Engineer: How does a small helical protein grip a surface where greasy side chains lie among polar and charged ones, each needing a partner once water is displaced? The target is a bacterial DUF4426 domain-containing protein, and the design is a 90-residue minibinder.

Target sequence: MKNLKNTLIWASAFFFLTLGAVSQAGSINKTSKEYADHIVYYNAFPTDSLPSQMTKQYGLKRSKNYAMINISVMEKGAGVPTGVKSQVTGQLKNLMGQSRALEFREIKEGQAVYYIAQIGVQSKEVVNFSIDIIPEGSKEKYEIKFSKKF

Starting binder: MSKKEKKDKIMYEIFEILKEEKDNPEVQLRRYILMNNLGEINPGVAAIVVQAAELIKDKEKRKKLLELYLKILEDGEEELKEYIEELKKQ

Computed backbone of the complex, before any changes:
């Protein structure tokens, strides 16, 4: 029992030290953007960082040469933000200016709604994502731009 | 089984527990935050897991979730110890 509590404290300190030293070599991406009526959560990561059962569940190719882009659009209200159906479109552009379209699928799991896309990437490639979001029932179009190194 | 495969299984179990809270929007919000931070272990991720666990009323699910996350943290401690031993050999 005492070792369990100390282990948690130690693991947290270890994470701070290692992340700070290593991750500063790359770009730190935001994972959310807040608007008046919505919060959008977003990221992209290699599909081999997903658990193998999850890639099978989503029909993804599990590889460091494929990326999954995940978009969660949350509607603000009086209470906790909740998932909202949205139109999600986007593209990625590498540093050479080559552009490729993203094809998003909607995933619904109970009250949860989110959007995933898969696209091929190359090791150490830096890509710029540009994603347009129109939440259902909204007149607003949100634009999410972020960079990722694979 | 490799350390990556063990971590993958643990993370999948964590996400499945969170997904079972289908009618709990606060848990689902935190599940999405965790999904968008896959592969990262940091104080923000740890806080989100603890917050999600405390929002789960079923005490057995809460305990299981916290135990699973603890295994990930213990693996991180072991990795640090191994890295320190590697440095001593240099």

Analyst: Every structure here is predicted, and every binding outcome is computed from those models, not measured.

Engineer: What does V50I do to the binder?

Analyst: Binder Val50, in helix 3, has no steady target contact. Predicted affinity falls, and the candidate has no reliable placement on the target. The contacts don't explain why. The starting design remains the incumbent.

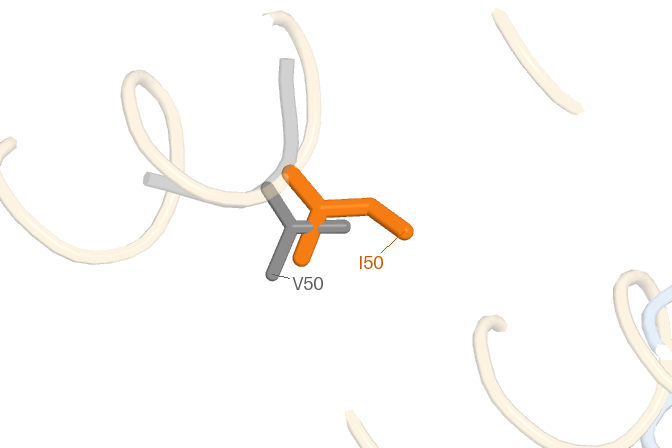
V50I is overlaid on the earlier pose, old side chain gray and new orange, with no target residue (otherwise blue) near enough to draw. The close-ups each come from a single predicted structure, whose polar contacts are dashed; the discussion ignores those that don't recur across predictions.

Engineer: What about L38F+P43W+L73Y?

Analyst: In the binder, loop residue Leu38 touches target Phe45 and Leu50, Pro43 in helix 3 meets target Phe15 and Phe16, and loop residue Leu73 meets target Ala11. The candidate underperforms in silico, with no convincing binding mode. Added bulk may crowd the interface, but no single change can be blamed.

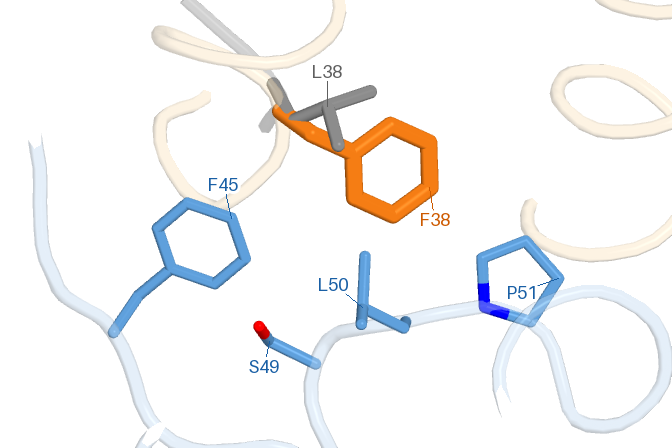
L38F is shown with target Phe45, Ser49, Leu50 and Pro51.

Engineer: And M35F+I41P?

Analyst: Binder Met35, in helix 2, rests against target Asn70 and Tyr114, while the binder's loop residue Ile41 has no lasting contact. Predicted affinity rises, making this the incumbent. The binder shifts, and Phe35 keeps both partners while adding target Met54, Tyr58 and Met68. Binder Asn36 and Glu40 gain hydrogen bonds. The ring plausibly fills a hydrophobic pocket better, though Pro41, also out of contact, could contribute by stiffening its loop.

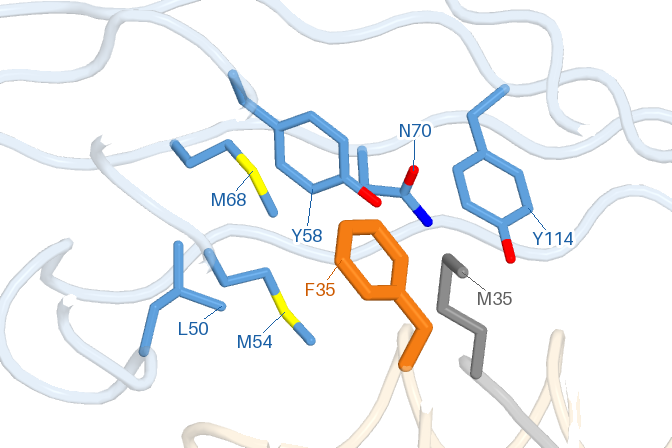
M35F is shown with target Met54, Tyr58, Met68, Asn70 and Tyr114.

Engineer: How does L29D+N37T fare?

Analyst: In binder helix 2, Leu29 touches target Val80 and Asn37 touches target Ile28. The pair is computed to be unfavorable, leaving the binder's placement uncertain. A carboxylate beside valine may be costly, although Thr37 could also matter.

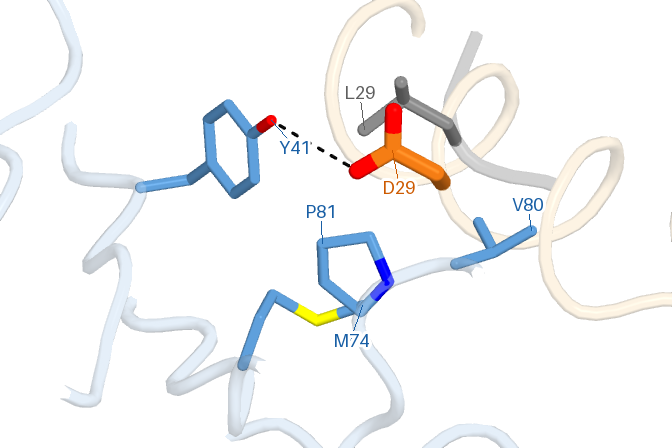
L29D is shown with target Tyr41, Met74, Val80 and Pro81.

Engineer: What happens with P43D?

Analyst: Binder Pro43 has no steady target partner in the incumbent. The change is predicted to be neutral and is not kept. Aspartate finds no partner either, which may explain the tolerance.

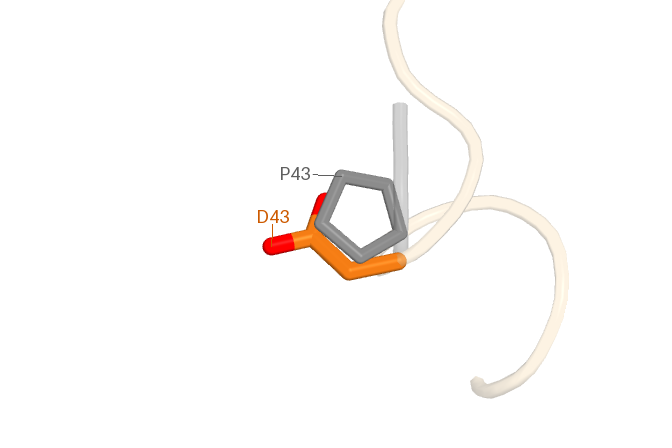
P43D is shown with no target residue close enough to draw.

Engineer: And I48A?

Analyst: Binder Ile48, in helix 3, makes no persistent target contact. The candidate outperforms in silico and becomes the incumbent. Alanine makes none either, but the binder repositions: its Met11 reaches target Pro51, its Leu29 reaches target Met74, and its Tyr12 hydrogen-bonds to target Gln57. The benefit is presumably indirect.

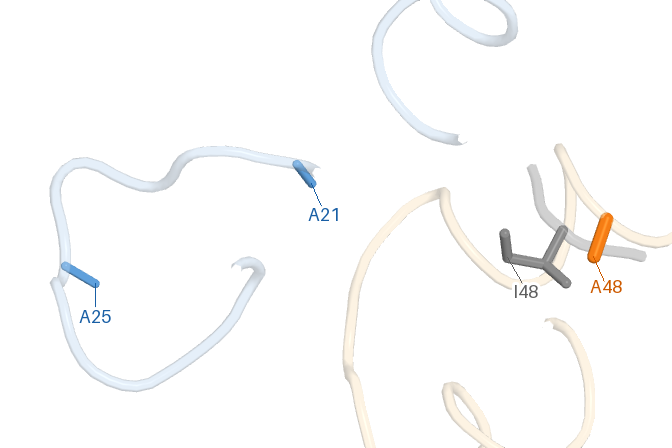
I48A is shown with target Ala21 and Ala25.

Engineer: What does F15Y do?

Analyst: Binder Phe15, in helix 1, lies against target Met54. Predicted affinity falls. Tyrosine keeps that contact and hydrogen-bonds to target Tyr58, but binder Tyr12 and Asn36 lose their hydrogen bonds to target Gln57 and Asn70, respectively. In this setting, the new bond may not repay the disturbance.

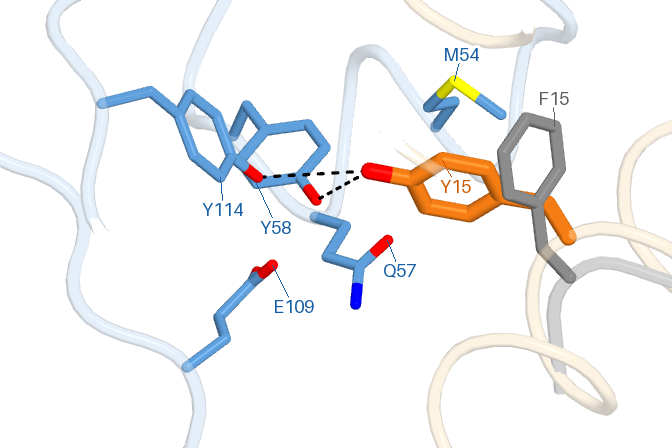
F15Y is shown with target Met54, Gln57, Tyr58, Glu109 and Tyr114.

Engineer: What about L38Q?

Analyst: Binder Leu38 sits against target Phe45 and Leu50. Predicted affinity falls sharply, and no dependable bound arrangement emerges. A polar amide probably gives up water here for little return from those nonpolar neighbors.

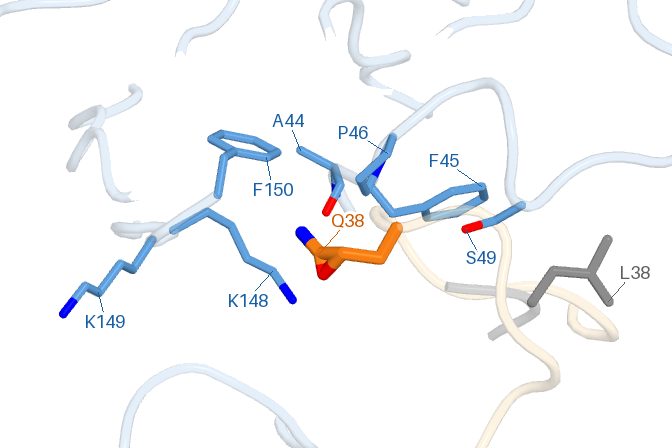
L38Q is overlaid on the earlier pose, near target Ala44, Phe45, Ser49 and Lys148.

Engineer: And L29Q?

Analyst: Binder Leu29 now contacts target Met74 and Val80. The change is predicted to be deleterious. The binder shifts, and glutamine retains only target Met74, suggesting that leucine covers this greasy patch better.

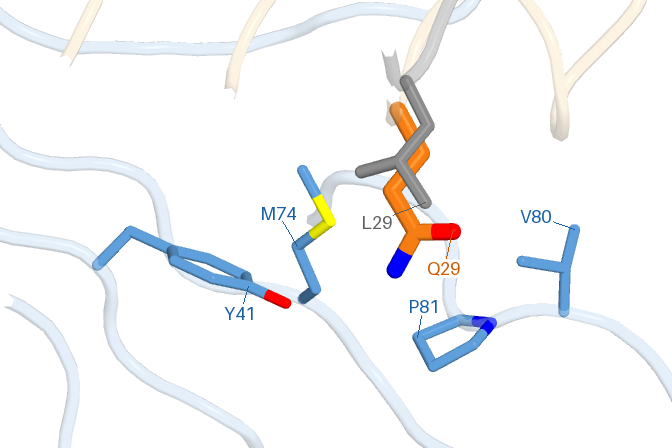
L29Q is shown with target Tyr41, Met74, Val80 and Pro81.

Engineer: How does F15Y+D23N+Y32I compare?

Analyst: Binder Phe15 touches target Met54, and the binder's loop residue Asp23 has no steady partner. Binder Tyr32, in helix 2, spans target Tyr41, Asn70, Ser72, Met74 and Tyr114, hydrogen-bonding to Asn70. The combination is computed to be favorable and becomes the incumbent.

Ile32 nestles against target Met74, Ala112 and Tyr114, while Asn23 stays out of contact. Tyr15 keeps target Met54 and now hydrogen-bonds to target Glu109 and Tyr114, and binder Lys19 forms a salt bridge with that glutamate. Since F15Y alone underperforms, context seems to matter. Perhaps the smaller Ile32 lets the hydroxyl find better partners, but its role is not isolated.

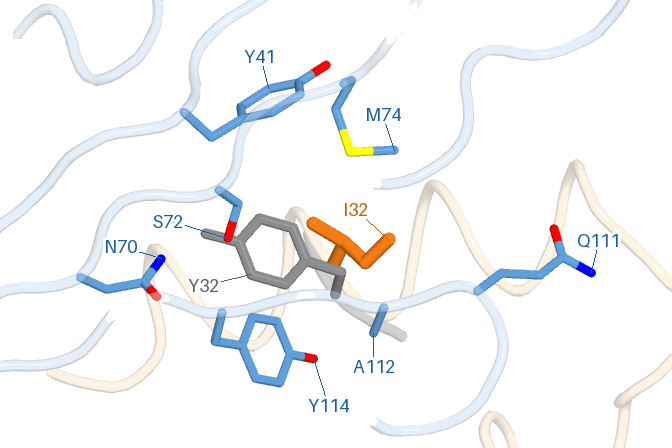
Y32I is shown with target Tyr41, Asn70, Met74, Ala112 and Tyr114.

Engineer: What happens with I33K?

Analyst: Binder Ile33, in helix 2, leans on target Tyr41. The candidate underperforms in silico. Lysine still touches that ring, but binder Lys22 and Gln28 lose hold of target Gln111, and binder Val50 leaves target Phe14. A flexible, charged side chain may seat the helix less well.

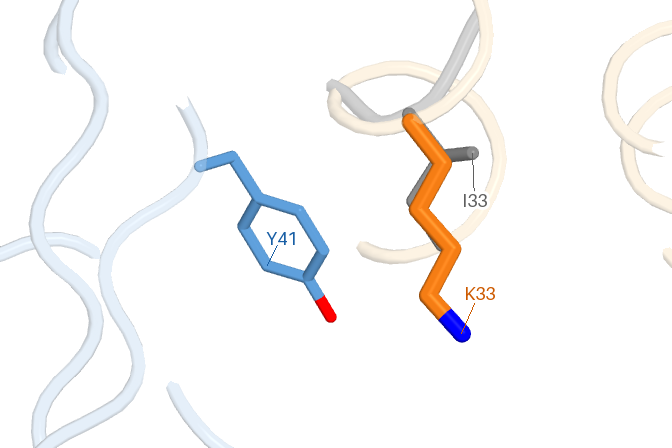
I33K is shown with target Tyr41.

Engineer: And P25L+E54D?

Analyst: Binder Pro25, early in helix 2, touches target Val80, while binder Glu54, in helix 3, has no regular contact. The pair is predicted to be strongly deleterious. Leu25 reaches target Val80 and Gln111, and Asp54 remains unengaged. The binder moves, and its Lys22 and Gln28 lose target Gln111. Leucine may displace them, though aspartate could also weaken helix 3.

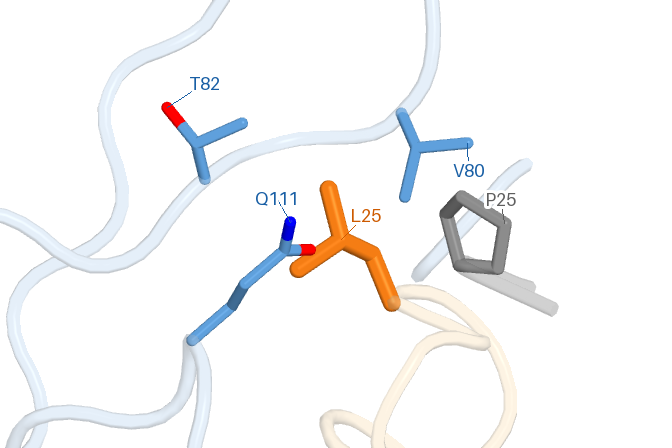
P25L is shown with target Val80, Thr82 and Gln111.

Engineer: What about Q28F+F35Y?

Analyst: Binder Gln28, in helix 2, touches target Gln111. Binder Phe35 sits among target Met54, Tyr58, Met68, Asn70, Tyr114 and Ile116. Predicted affinity falls steeply. Phe28 adds target Met74 and Ala112, while Tyr35 loses target Ile116. Burying a hydroxyl in this largely nonpolar pocket may be costly, but the bulkier Phe28 could share the blame.

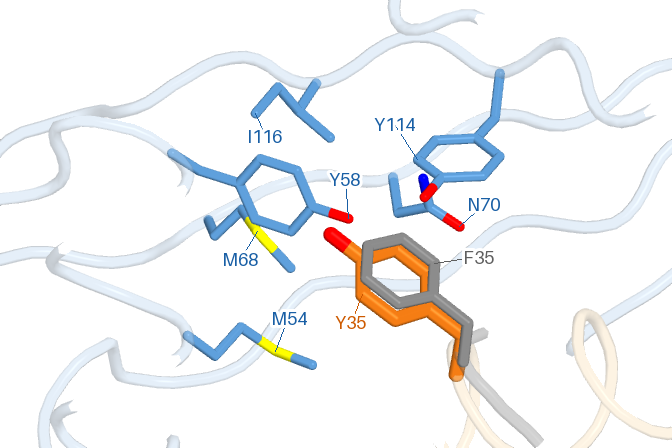
F35Y is shown with target Met54, Tyr58, Met68, Asn70, Tyr114 and Ile116.

Engineer: And Y12F+F35Y?

Analyst: Binder Tyr12, in helix 1, covers target Pro51, Gln53 and Met54, and binder Phe35 occupies the same pocket. This is computed to be highly unfavorable. Phe12 keeps its neighbors, whereas Tyr35 again loses target Ile116. The repetition points toward the added hydroxyl, although F35Y never appears alone.

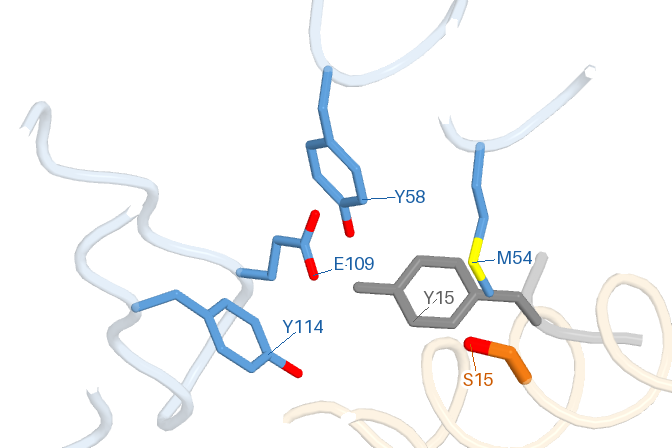
Y15S is shown with target Met54, Tyr58, Glu109 and Tyr114.

Engineer: How does Y15S+N37S+Y83T fare?

Analyst: Binder Tyr15 links target Met54, Glu109 and Tyr114, binder Asn37 grazes target Thr31 and Asn43, and binder Tyr83, in helix 5, touches target Phe14. The candidate underperforms in silico by a wide margin. The binder shifts, Ser15 only brushes target Met54, and Ser37 and Thr83 have no steady partners. Losing the aromatic rings probably costs packing and reach, though the effects cannot be separated.

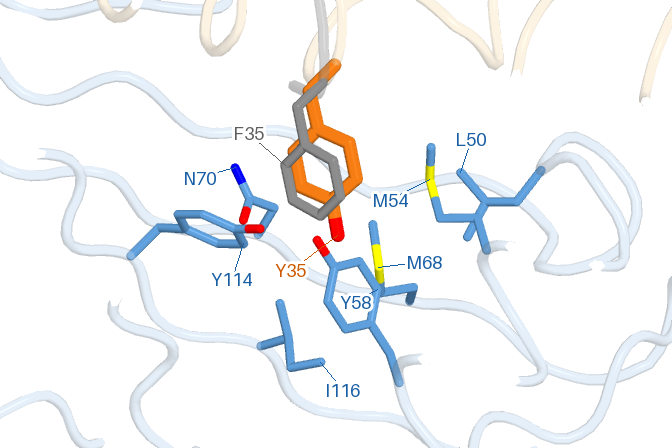
F35Y is shown with target Leu50, Met54, Tyr58, Met68, Tyr114 and Ile116.

Engineer: What does L29Q do in this incumbent?

Analyst: Binder Leu29 now touches only target Val80. Predicted affinity falls again. Glutamine hydrogen-bonds to target Tyr41 and contacts target Met74, while binder Tyr15 trades its bonds to target Glu109 and Tyr114 for one to target Tyr58. The new polar contacts apparently don't repay those losses and the departure from Val80.

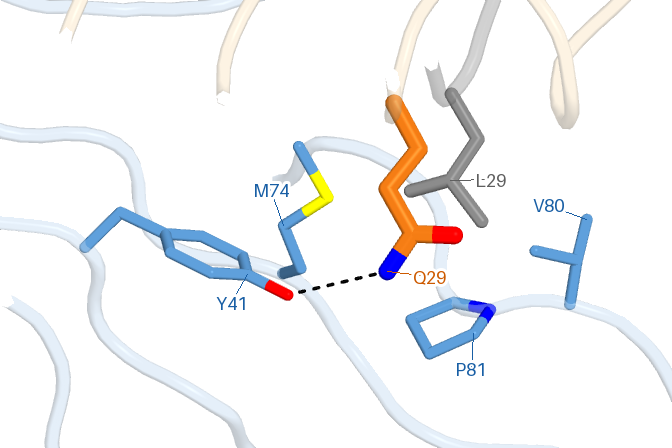
L29Q is shown with target Tyr41, Met74, Val80 and Pro81.

Engineer: Which design is best overall?

Analyst: The incumbent carrying F15Y+D23N+Y32I+M35F+I41P+I48A, which far outperforms the start in silico and has a confidently predicted interface.

Final binder: MSKKEKKDKIMYEIYEILKEEKNNPEVQLRRIILFNNLGEPNPGVAAAVVQAAELIKDKEKRKKLLELYLKILEDGEEELKEYIEELKKQ

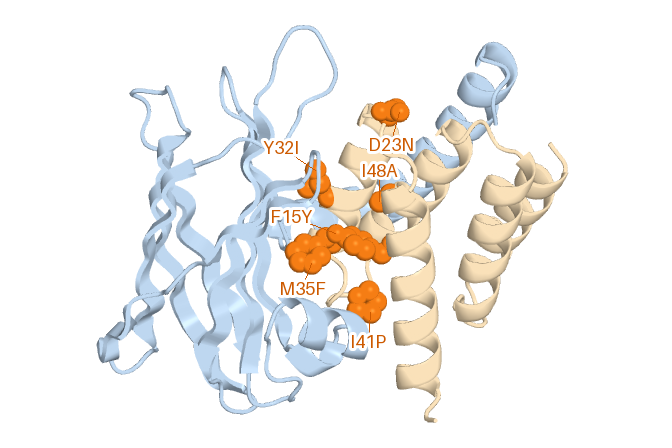
The final complex shows the target pale blue and the binder pale orange, with side chains that differ from the start as orange spheres.

Engineer: What does this target want from a binder?

Analyst: The predictions favor a nonpolar face on binder helix 2: Phe35 in the pocket around target Met54, Tyr58, Met68, Tyr114 and Ile116, Ile32 against target Met74 and Ala112, Leu29 on target Val80, and Ile33 on target Tyr41. Binder Leu38 extends that face to target Leu50 and Met54.

Polar contacts surround it in the model. Binder Tyr15, Lys19 and Arg31 engage target Glu109, binder Asn36 hydrogen-bonds to the target backbone and target Asn70, and binder Asp8 pairs with target Arg62. Tyr15 is favored only in the company of Ile32 and Asn23.

The predictions disfavor polar or charged replacements at binder positions 29, 33 and especially 38. Less certainly, because the changes come in combinations, they argue against a hydroxyl on the ring at 35, a small side chain at 15, and extra bulk at 25 or 38.